# Editing an antibody against archaeal elongation factor 1-beta

The target is elongation factor 1-beta from Archaea: MGKALVVFKVFSDPKNLDKVEEGLKNITIEDIKFQDIKREPIGFGIEVIRVGYIVPDKTDGLMPALEKAVEEVEGVNNVEMDGVNLIS

The starting antibody Fv, numbered sequentially along each chain: VH: QVQLQQSGAELVKPGASVKLSCKASGYNFNSFRMYWVKQRPGQGLEWIGEIRTRDDNTNFNEKFKSKATLTVDKSSSTAYMQLSSLTSEDSAVYYCTRGWTFKYWGQGTLVTVSA VL: DIQMTQSPASLSVSVGETVTITCRASENIGYTLAWYQQKQGKSPQLLVYATSKLADGVPSRFSGSGSGTQYSLKINSLQSEDFGSYYCQHQYGYTYTFGGGTKLEIK

Structure prediction before any mutation:
Amino acid sequence: MGKALVVFKVFSDPKNLDKVEEGLKNITIEDIKFQDIKREPIGFGIEVIRVGYIVPDKTDGLMPALEKAVEEVEGVNNVEMDGVNLIS
Amino acid sequence: QVQLQQSGAELVKPGASVKLSCKASGYNFNSFRMYWVKQRPGQGLEWIGEIRTRDDNTNFNEKFKSKATLTVDKSSSTAYMQLSSLTSEDSAVYYCTRGWTFKYWGQGTLVTVSA
Amino acid sequence: DIQMTQSPASLSVSVGETVTITCRASENIGYTLAWYQQKQGKSPQLLVYATSKLADGVPSRFSGSGSGTQYSLKINSLQSEDFGSYYCQHQYGYTYTFGGGTKLEIK
């Protein structure tokens, strides 16, 4: 049974970026592993956070929980799923 | 502080509709989903559905799909649930709760369906 | 739909005792299990989420555990304020099913 890299784009006000990054790193859902996070310029001085998590493929019911947890981090304005890549 | 203030008790006739409200304060309303839960007198909890407040996306317990309609008014930070075609089975306390962990709950609204 | 079977339905115990309430899911719920306490006439209150994480302000005498389809809430050294009803709930996939509840009464 494989694993997937799930990537979100996370939008917040610029002054909240540090707080949002910390919240995203602190999401705890069993069997889901925080992978990486970075800020990405999207033009005109605006940055978005890209955050990746490793999710076990066999427990696809965890994806809704992860998405909701990301959406509800304090300071998040909007979330877009950027991709899902099978990695094993 | 996070607060969810629900509308007052309702006494309604069978076949009617009722619209319940849940006014949120103390947080960014658009950042959290709102969930609705039913509890019949002396009985357990039953999840009805959810609404993503920023874009009105909804998801329902199949049992309640034709019974409940969920909406929000972002300008007043208020979530609504309309219950249609009421029967005695709809007599219950209805709760709103915020967030995927169901951490913050409204005080409940009693709906009594009486002929 | 994932069925949640909670046991016992009621329990009569004395202050100071240790109790365990169990919840069985009809399929693997991936640790997405929460526990709620409800006092009579009040709204439910979150005790535990993600199987074992205590909500803010919940005393350490409460603990959650489990995996797969079997989950438990344990209350060590029961206090008078712990009497009431307890519900498990899964948060797996797109549905949120509660267990039938456990009424904890003073003996």

All structures and binding changes here are computed predictions, not measurements.

## Round 1

What's the predicted verdict on heavy-chain R54M + W100H? Unfavorable: weaker binding.

In the starting design, heavy-chain Arg54 forms a salt bridge with target Glu71 and hydrogen-bonds to Asn78. Heavy-chain Trp100 lies against target Ile29 and the helix residues Ala65, Lys68, Ala69 and Glu72. The variant cannot be placed reliably, but methionine's lack of charge and histidine's smaller ring are both plausible costs.

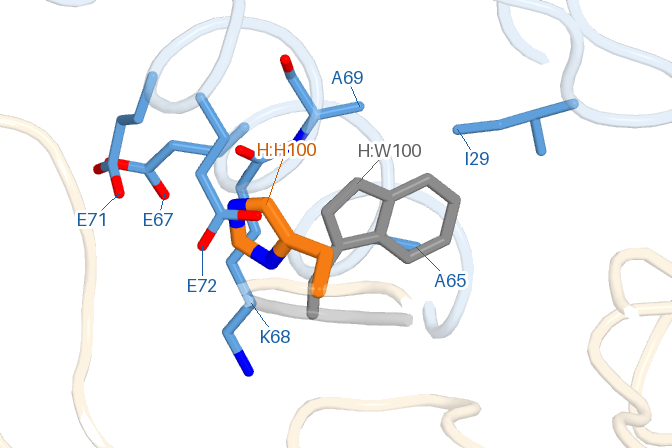
Heavy-chain W100H overlaid on the earlier pose, with the old side chain gray, the new one orange, and target residues including Lys68 and Glu72 blue. The close-ups each come from a single predicted structure, whose polar contacts are dashed; only those that persist from model to model count as bonds in the text.

## Round 2

Should the antibody bind better or worse after heavy-chain W100I + light-chain Y92D? Worse, the prediction says.

Light-chain Tyr92 rests against target Gly61 and Leu62, hydrogen-bonding to the glycine's backbone. The edits remove aromatic rings from both this patch and the neighboring helix contact. Lost packing may be responsible, though the new arrangement is uncertain.

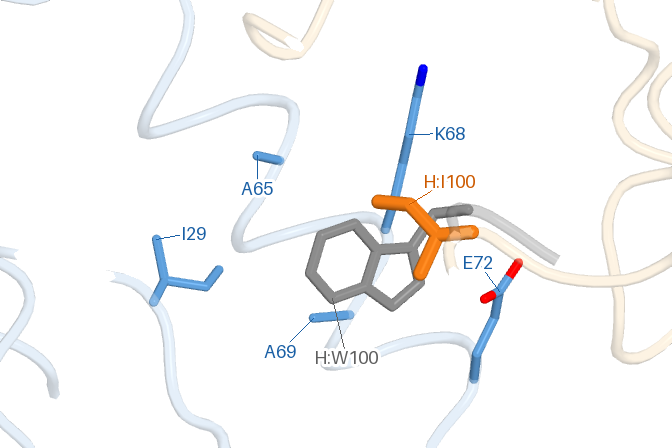
Heavy-chain W100I beside target Ile29, Ala65 and Ala69.

## Round 3

Is heavy-chain S31I + Y35N + R54Q predicted to improve on the best design so far? No, it is a step backward.

Heavy-chain Ser31 hydrogen-bonds to the backbone of target Val76, which isoleucine's side chain cannot do. Glutamine cannot keep the salt bridge to target Glu71, and heavy-chain Tyr35, which grazes target Lys68 and Glu72, loses its ring. Without a dependable pose, the cause stays open.

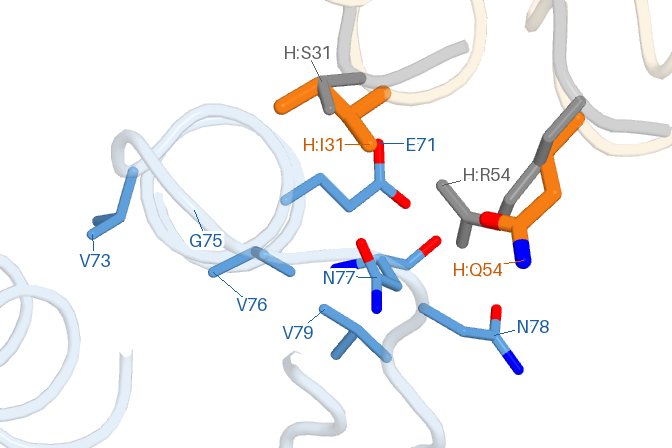
Heavy-chain S31I + R54Q overlaid on the earlier pose, near target Glu71, Val76 and Asn78.

## Round 4

Is heavy-chain G99R + light-chain Y94W + Y96F predicted to strengthen or weaken binding? To weaken it.

Light-chain Tyr94 leans on target Pro64, while light-chain Tyr96 hydrogen-bonds to target Lys68 through a hydroxyl that phenylalanine lacks. Heavy-chain Gly99 only brushes target Glu72. The new contacts are unresolved, so no single edit can be blamed.

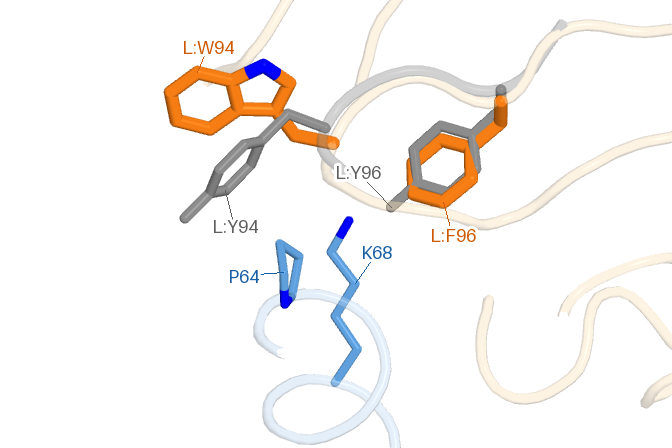
Light-chain Y94W + Y96F overlaid on the earlier pose, with target Pro64 and Lys68.

## Round 5

How does heavy-chain N28V + Y35L + E50P + R54K fare? Unfavorably: predicted binding is weaker.

Heavy-chain Asn28 and Tyr35 have only marginal contacts, and lysine preserves the charge facing target Glu71. Proline, however, gives up heavy-chain Glu50's salt bridge to target Lys68 and constrains the backbone. That is one possible cost, but no trustworthy pose emerges. The starting design stays.

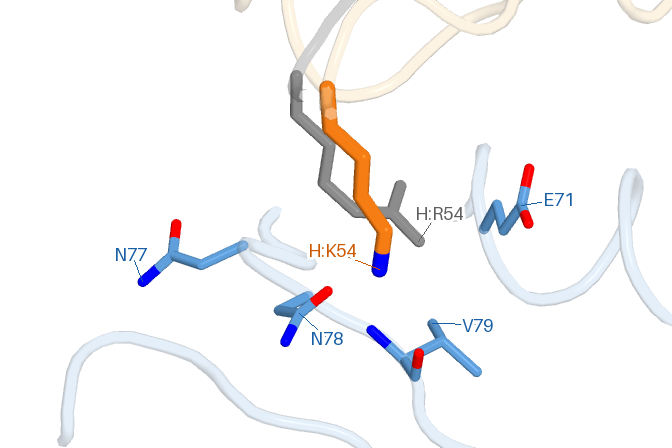
Heavy-chain R54K overlaid on the earlier pose, near target Glu71 and Asn78.

## Round 6

Would binding be better or worse after heavy-chain W100Y? Better, as modelled, and the edit is carried forward.

Tyrosine keeps the packing against target Lys68, Ala69 and Glu72, and its backbone still hydrogen-bonds to Glu72. It gives up packing with target Ile29 and Ala65, while light-chain Tyr92 gains contact with target Thr59. Perhaps the slimmer ring lets the antibody settle more comfortably, though the contacts alone do not explain the gain.

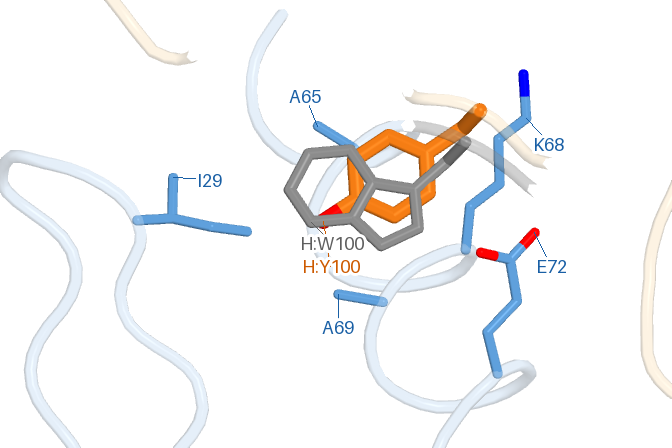
Heavy-chain W100Y with target Lys68, Ala69 and Glu72.

## Round 7

Is light-chain Y92R a predicted improvement? No, it is a large step backward.

Light-chain Tyr92 now covers target Thr59, Gly61 and Leu62 and bonds to the Gly61 backbone. With arginine, the complex has no convincing pose. This lone edit suggests that the patch, where a loop meets a helix, suits a flat, neutral ring better than a flexible, charged chain.

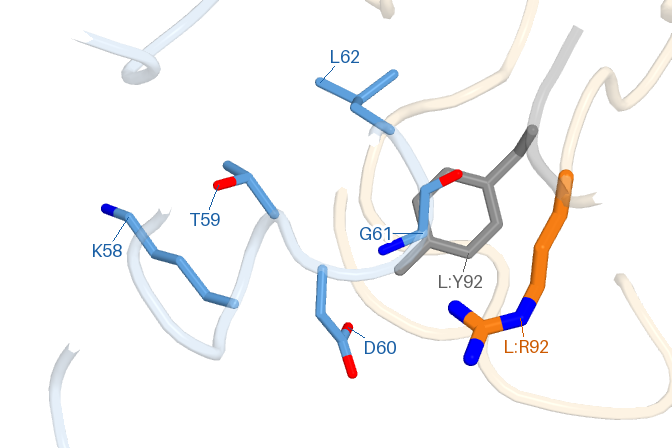
Light-chain Y92R beside target Thr59, Gly61 and Leu62.

## Round 8

Does heavy-chain F32K strengthen or weaken predicted binding? Neither; it stays about the same.

Heavy-chain Phe32 rests on target Glu72, whereas lysine hydrogen-bonds to the backbones of target Glu71 and Val76. Heavy-chain Ser31 picks up target Asn77 and heavy-chain Arg98 gains a salt bridge to target Glu72, but heavy-chain Tyr100 loses its backbone bond to that glutamate. The trades seem to cancel, and the edit is not kept.

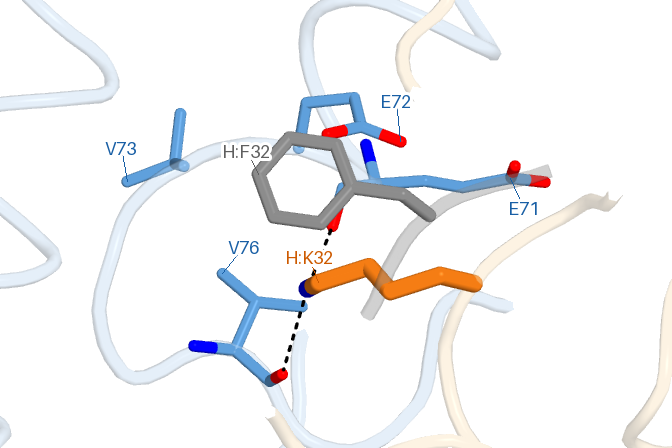
Heavy-chain F32K with target Glu71, Glu72 and Val76.

## Round 9

What's the verdict on heavy-chain S31G + Y100N + light-chain Y94A + Y96F? Very unfavorable: much weaker predicted binding.

Heavy-chain Ser31 hardly engages the target at this stage. The other edits remove the rings lying against target Ala69 and Pro64, plus the hydroxyl bonded to target Lys68. Stripping so much from one helix could explain the drop, although the variant's placement is uncertain.

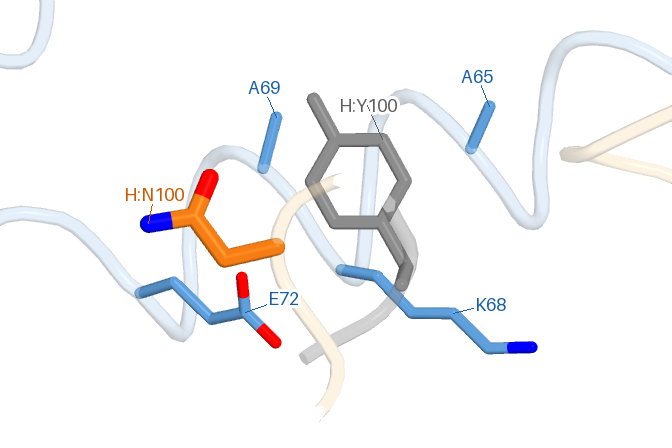
Heavy-chain Y100N overlaid on the earlier pose, near target Lys68, Ala69 and Glu72.

## Round 10

Would the antibody bind better or worse with heavy-chain R33Y + T53P + Y100F? Far worse, by prediction.

Heavy-chain Arg33 pairs with target Glu71, despite sitting near the like-charged Lys68. Heavy-chain Thr53 makes no consistent contact, but proline could reshape its loop. Phenylalanine keeps the ring of heavy-chain Tyr100 without the hydroxyl. No reliable pose is available to separate these effects.

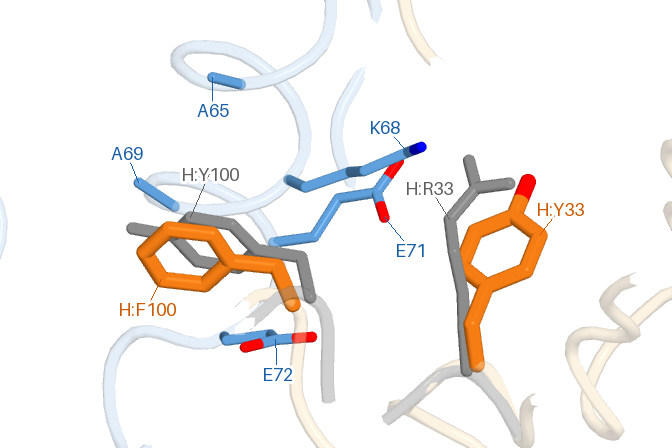
Heavy-chain R33Y + Y100F overlaid on the earlier pose, with target Lys68, Glu71 and Glu72.

## Round 11

Is heavy-chain F32G + R54K predicted to beat the best design so far? Yes, it is an improvement, and both edits stay.

Glycine surrenders the packing on target Glu72. Lysine keeps arginine's hydrogen bond to target Asn78 and adds one to the Val79 backbone. Heavy-chain Asn28 now bonds to target Asn77 and the Val76 backbone, and heavy-chain Ser31 to the target's Glu71 backbone. Removing a bulky ring may let that antibody loop fit more closely, but neither edit is tested alone.

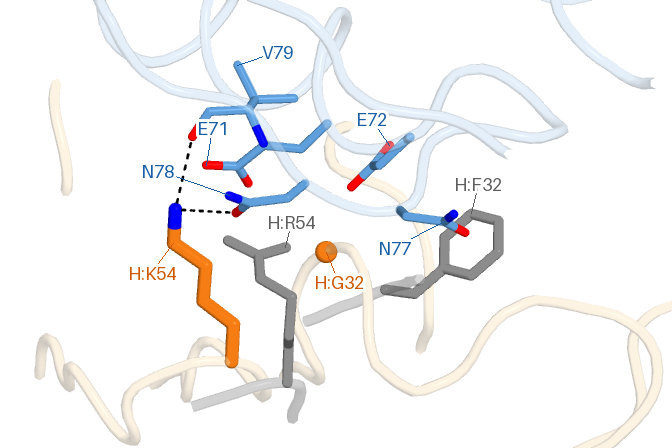
Heavy-chain F32G + R54K with target Glu71, Glu72, Asn78 and Val79.

## Round 12

Is heavy-chain R33W + light-chain Y94W + T95I expected to strengthen or weaken binding? To strengthen it, so all three are kept.

Heavy-chain Trp33 lies against target Lys68 without arginine's repelling charge, which plausibly helps. It replaces the salt bridge to target Glu71 with a hydrogen bond, and its backbone bonds to Glu72. Light-chain Trp94 still covers target Pro64 and Lys68 but loses tyrosine's bond to Glu67. Light-chain position 95 has no lasting contact either way.

Heavy-chain Tyr35 also settles onto target Lys68. Heavy-chain Tyr100 trades packing on target Glu72 for Ile29 and a hydrogen bond to the Thr28 backbone.

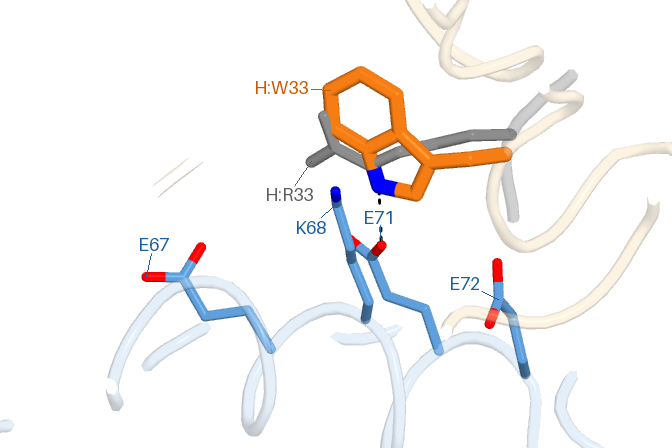
Heavy-chain R33W beside target Lys68, Glu71 and Glu72.

## Round 13

What's the predicted verdict on heavy-chain Y100V? Strongly unfavorable: far weaker binding.

Valine sits against target Ala65, Lys68 and Ala69 and keeps the backbone bond to Glu72, but it no longer reaches Thr28 or Ile29. Other packing goes too, including light-chain Tyr92 against target Gly61. Valine appears too short to span the target's helix and adjacent loop.

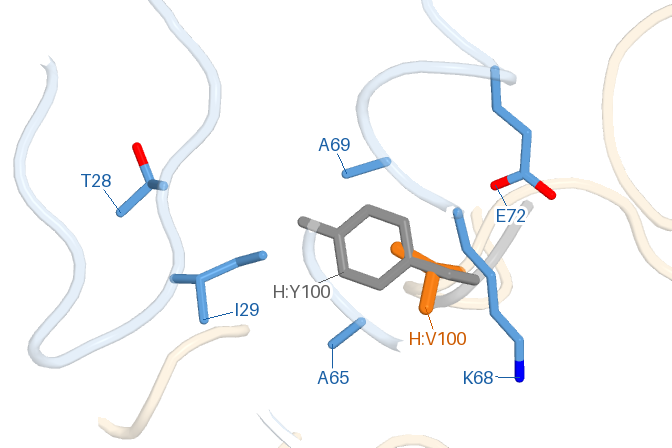
Heavy-chain Y100V with target Thr28, Ile29, Lys68 and Ala69.

## Round 14

Is binding better or worse after heavy-chain Y100F + light-chain G30L + Y31S? Much worse, as computed.

Phenylalanine retains tyrosine's packing but loses the hydrogen bond to target Thr28. Light-chain Ser31 holds on to target Glu30, while light-chain Leu30 takes over the contacts with target Thr59 and Leu62. The missing hydroxyl may matter, but so may the remodelled light-chain loop.

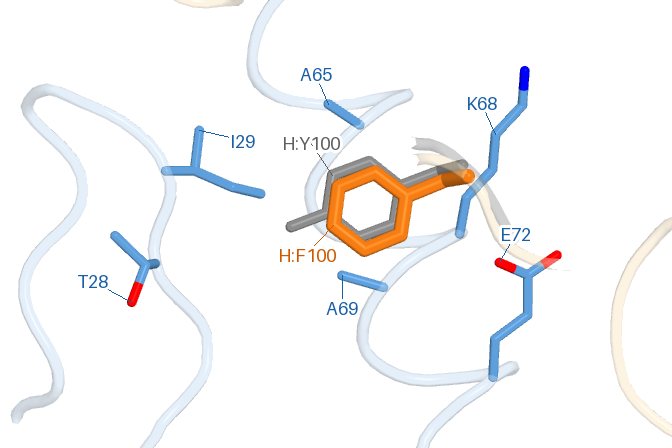
Heavy-chain Y100F near target Thr28, Ile29 and Lys68.

## Round 15

Is heavy-chain S31Y + E50M + R98Y + Y100L a predicted improvement? No, it is a major step backward.

Methionine cannot form a salt bridge with target Lys68, and leucine has no hydroxyl for target Thr28. The new tyrosines replace a serine bonded to the target's Glu71 backbone and an arginine resting on Glu72. Any of these could contribute, and the resulting pose is unclear.

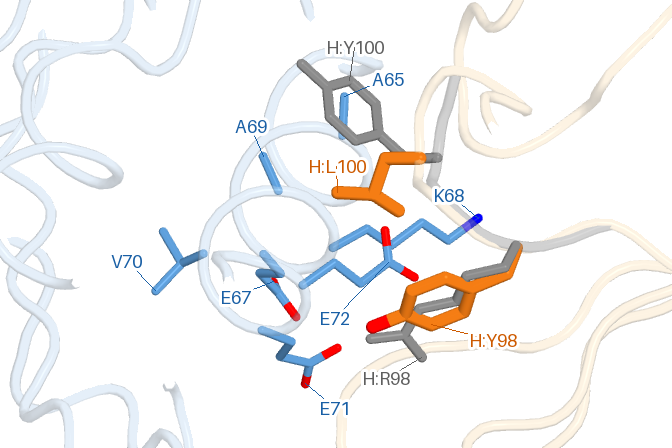
Heavy-chain R98Y + Y100L overlaid on the earlier pose, near target Lys68 and Glu72.

## Round 16

Should heavy-chain Y35D + Y100K + light-chain G30Q strengthen or weaken binding? It is predicted to weaken it sharply.

Heavy-chain Tyr35 presses on target Lys68 and hydrogen-bonds to Glu72, while light-chain Gly30 just skims target Glu30. No firm pose results, but the heavy-chain edits swap contacting rings for charges, which are generally costly to bury.

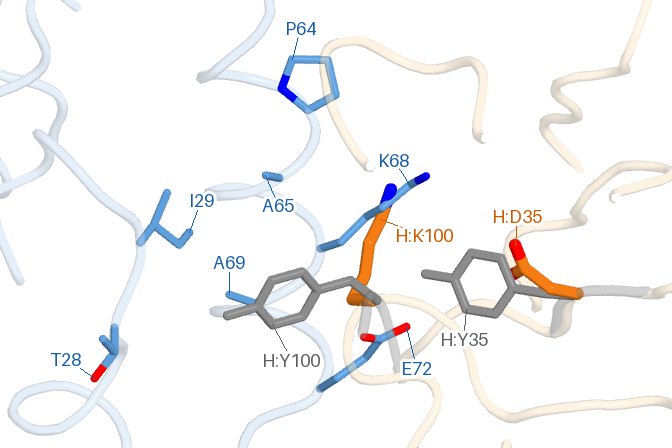
Heavy-chain Y35D + Y100K overlaid on the earlier pose, with target Ile29, Lys68 and Glu72.

## Round 17

What's the verdict on heavy-chain G99E + light-chain G30V + T32V + Y49I? Favorable: stronger predicted binding, and all four are kept.

Heavy-chain Glu99 now packs against target Glu72, surprisingly for like charges. Light-chain Val30 has no stable contact, light-chain Val32 only grazes the target, and light-chain Ile49 largely gives up tyrosine's contact with target Thr28.

The benefit may be indirect. Target Glu30 gains a bond from the light-chain Leu33 backbone and packing from light-chain Ala50, while heavy-chain Tyr35 adds packing on target Glu72. No single edit can take the credit.

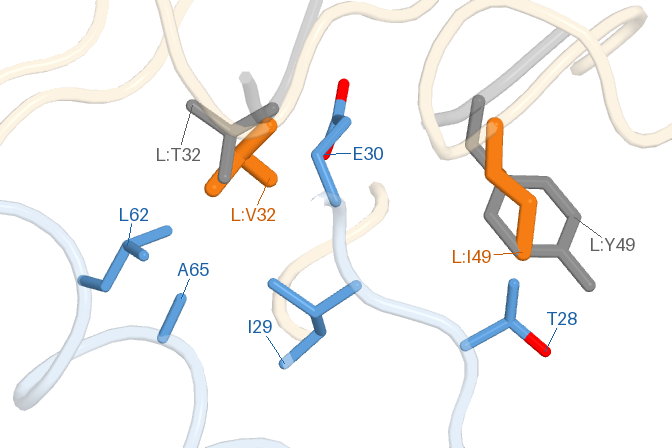
Light-chain T32V + Y49I near target Thr28, Ile29 and Glu30.

## What this target wants

The best design overall carries heavy-chain F32G + R33W + R54K + G99E + W100Y and light-chain G30V + T32V + Y49I + Y94W + T95I. It is predicted to bind far better than the start, with a confidently modelled interface.

Its sequence: VH: QVQLQQSGAELVKPGASVKLSCKASGYNFNSGWMYWVKQRPGQGLEWIGEIRTKDDNTNFNEKFKSKATLTVDKSSSTAYMQLSSLTSEDSAVYYCTREYTFKYWGQGTLVTVSA VL: DIQMTQSPASLSVSVGETVTITCRASENIVYVLAWYQQKQGKSPQLLVIATSKLADGVPSRFSGSGSGTQYSLKINSLQSEDFGSYYCQHQYGWIYTFGGGTKLEIK

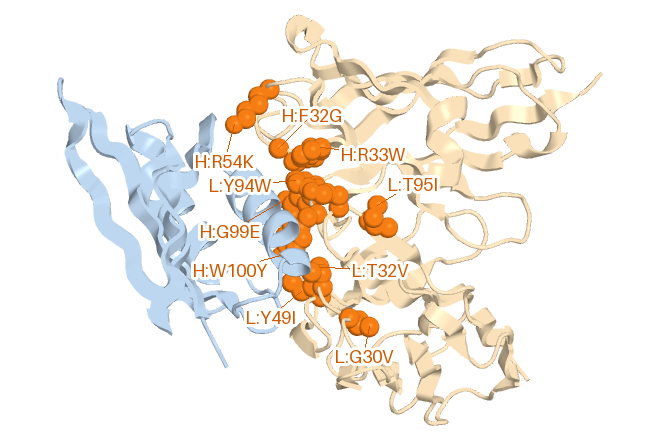
The final complex, with the target pale blue, the antibody pale orange and the changed side chains as orange spheres.

The predictions favor aromatic side chains along the target helix from Pro64 to Glu72. Heavy-chain Trp33, Tyr35 and Tyr100 and light-chain Trp94 surround target Lys68, whose charged tip is met by heavy-chain Glu50 and light-chain Tyr96. Heavy-chain Arg52 supplies a positive partner for target Glu71.

Single edits give the firmest lessons: tyrosine beats tryptophan and valine at heavy-chain position 100, and beats arginine at light-chain position 92. Grouped edits more tentatively favor hydrogen bonds at the edges, from heavy-chain Asn28 to target Val76 and Asn77, and from the light-chain backbone to target Glu30.

The predictions discourage trading those two tyrosines for short or charged side chains. They also lean against removing the polar partners of target Lys68, although that evidence comes only from combined edits.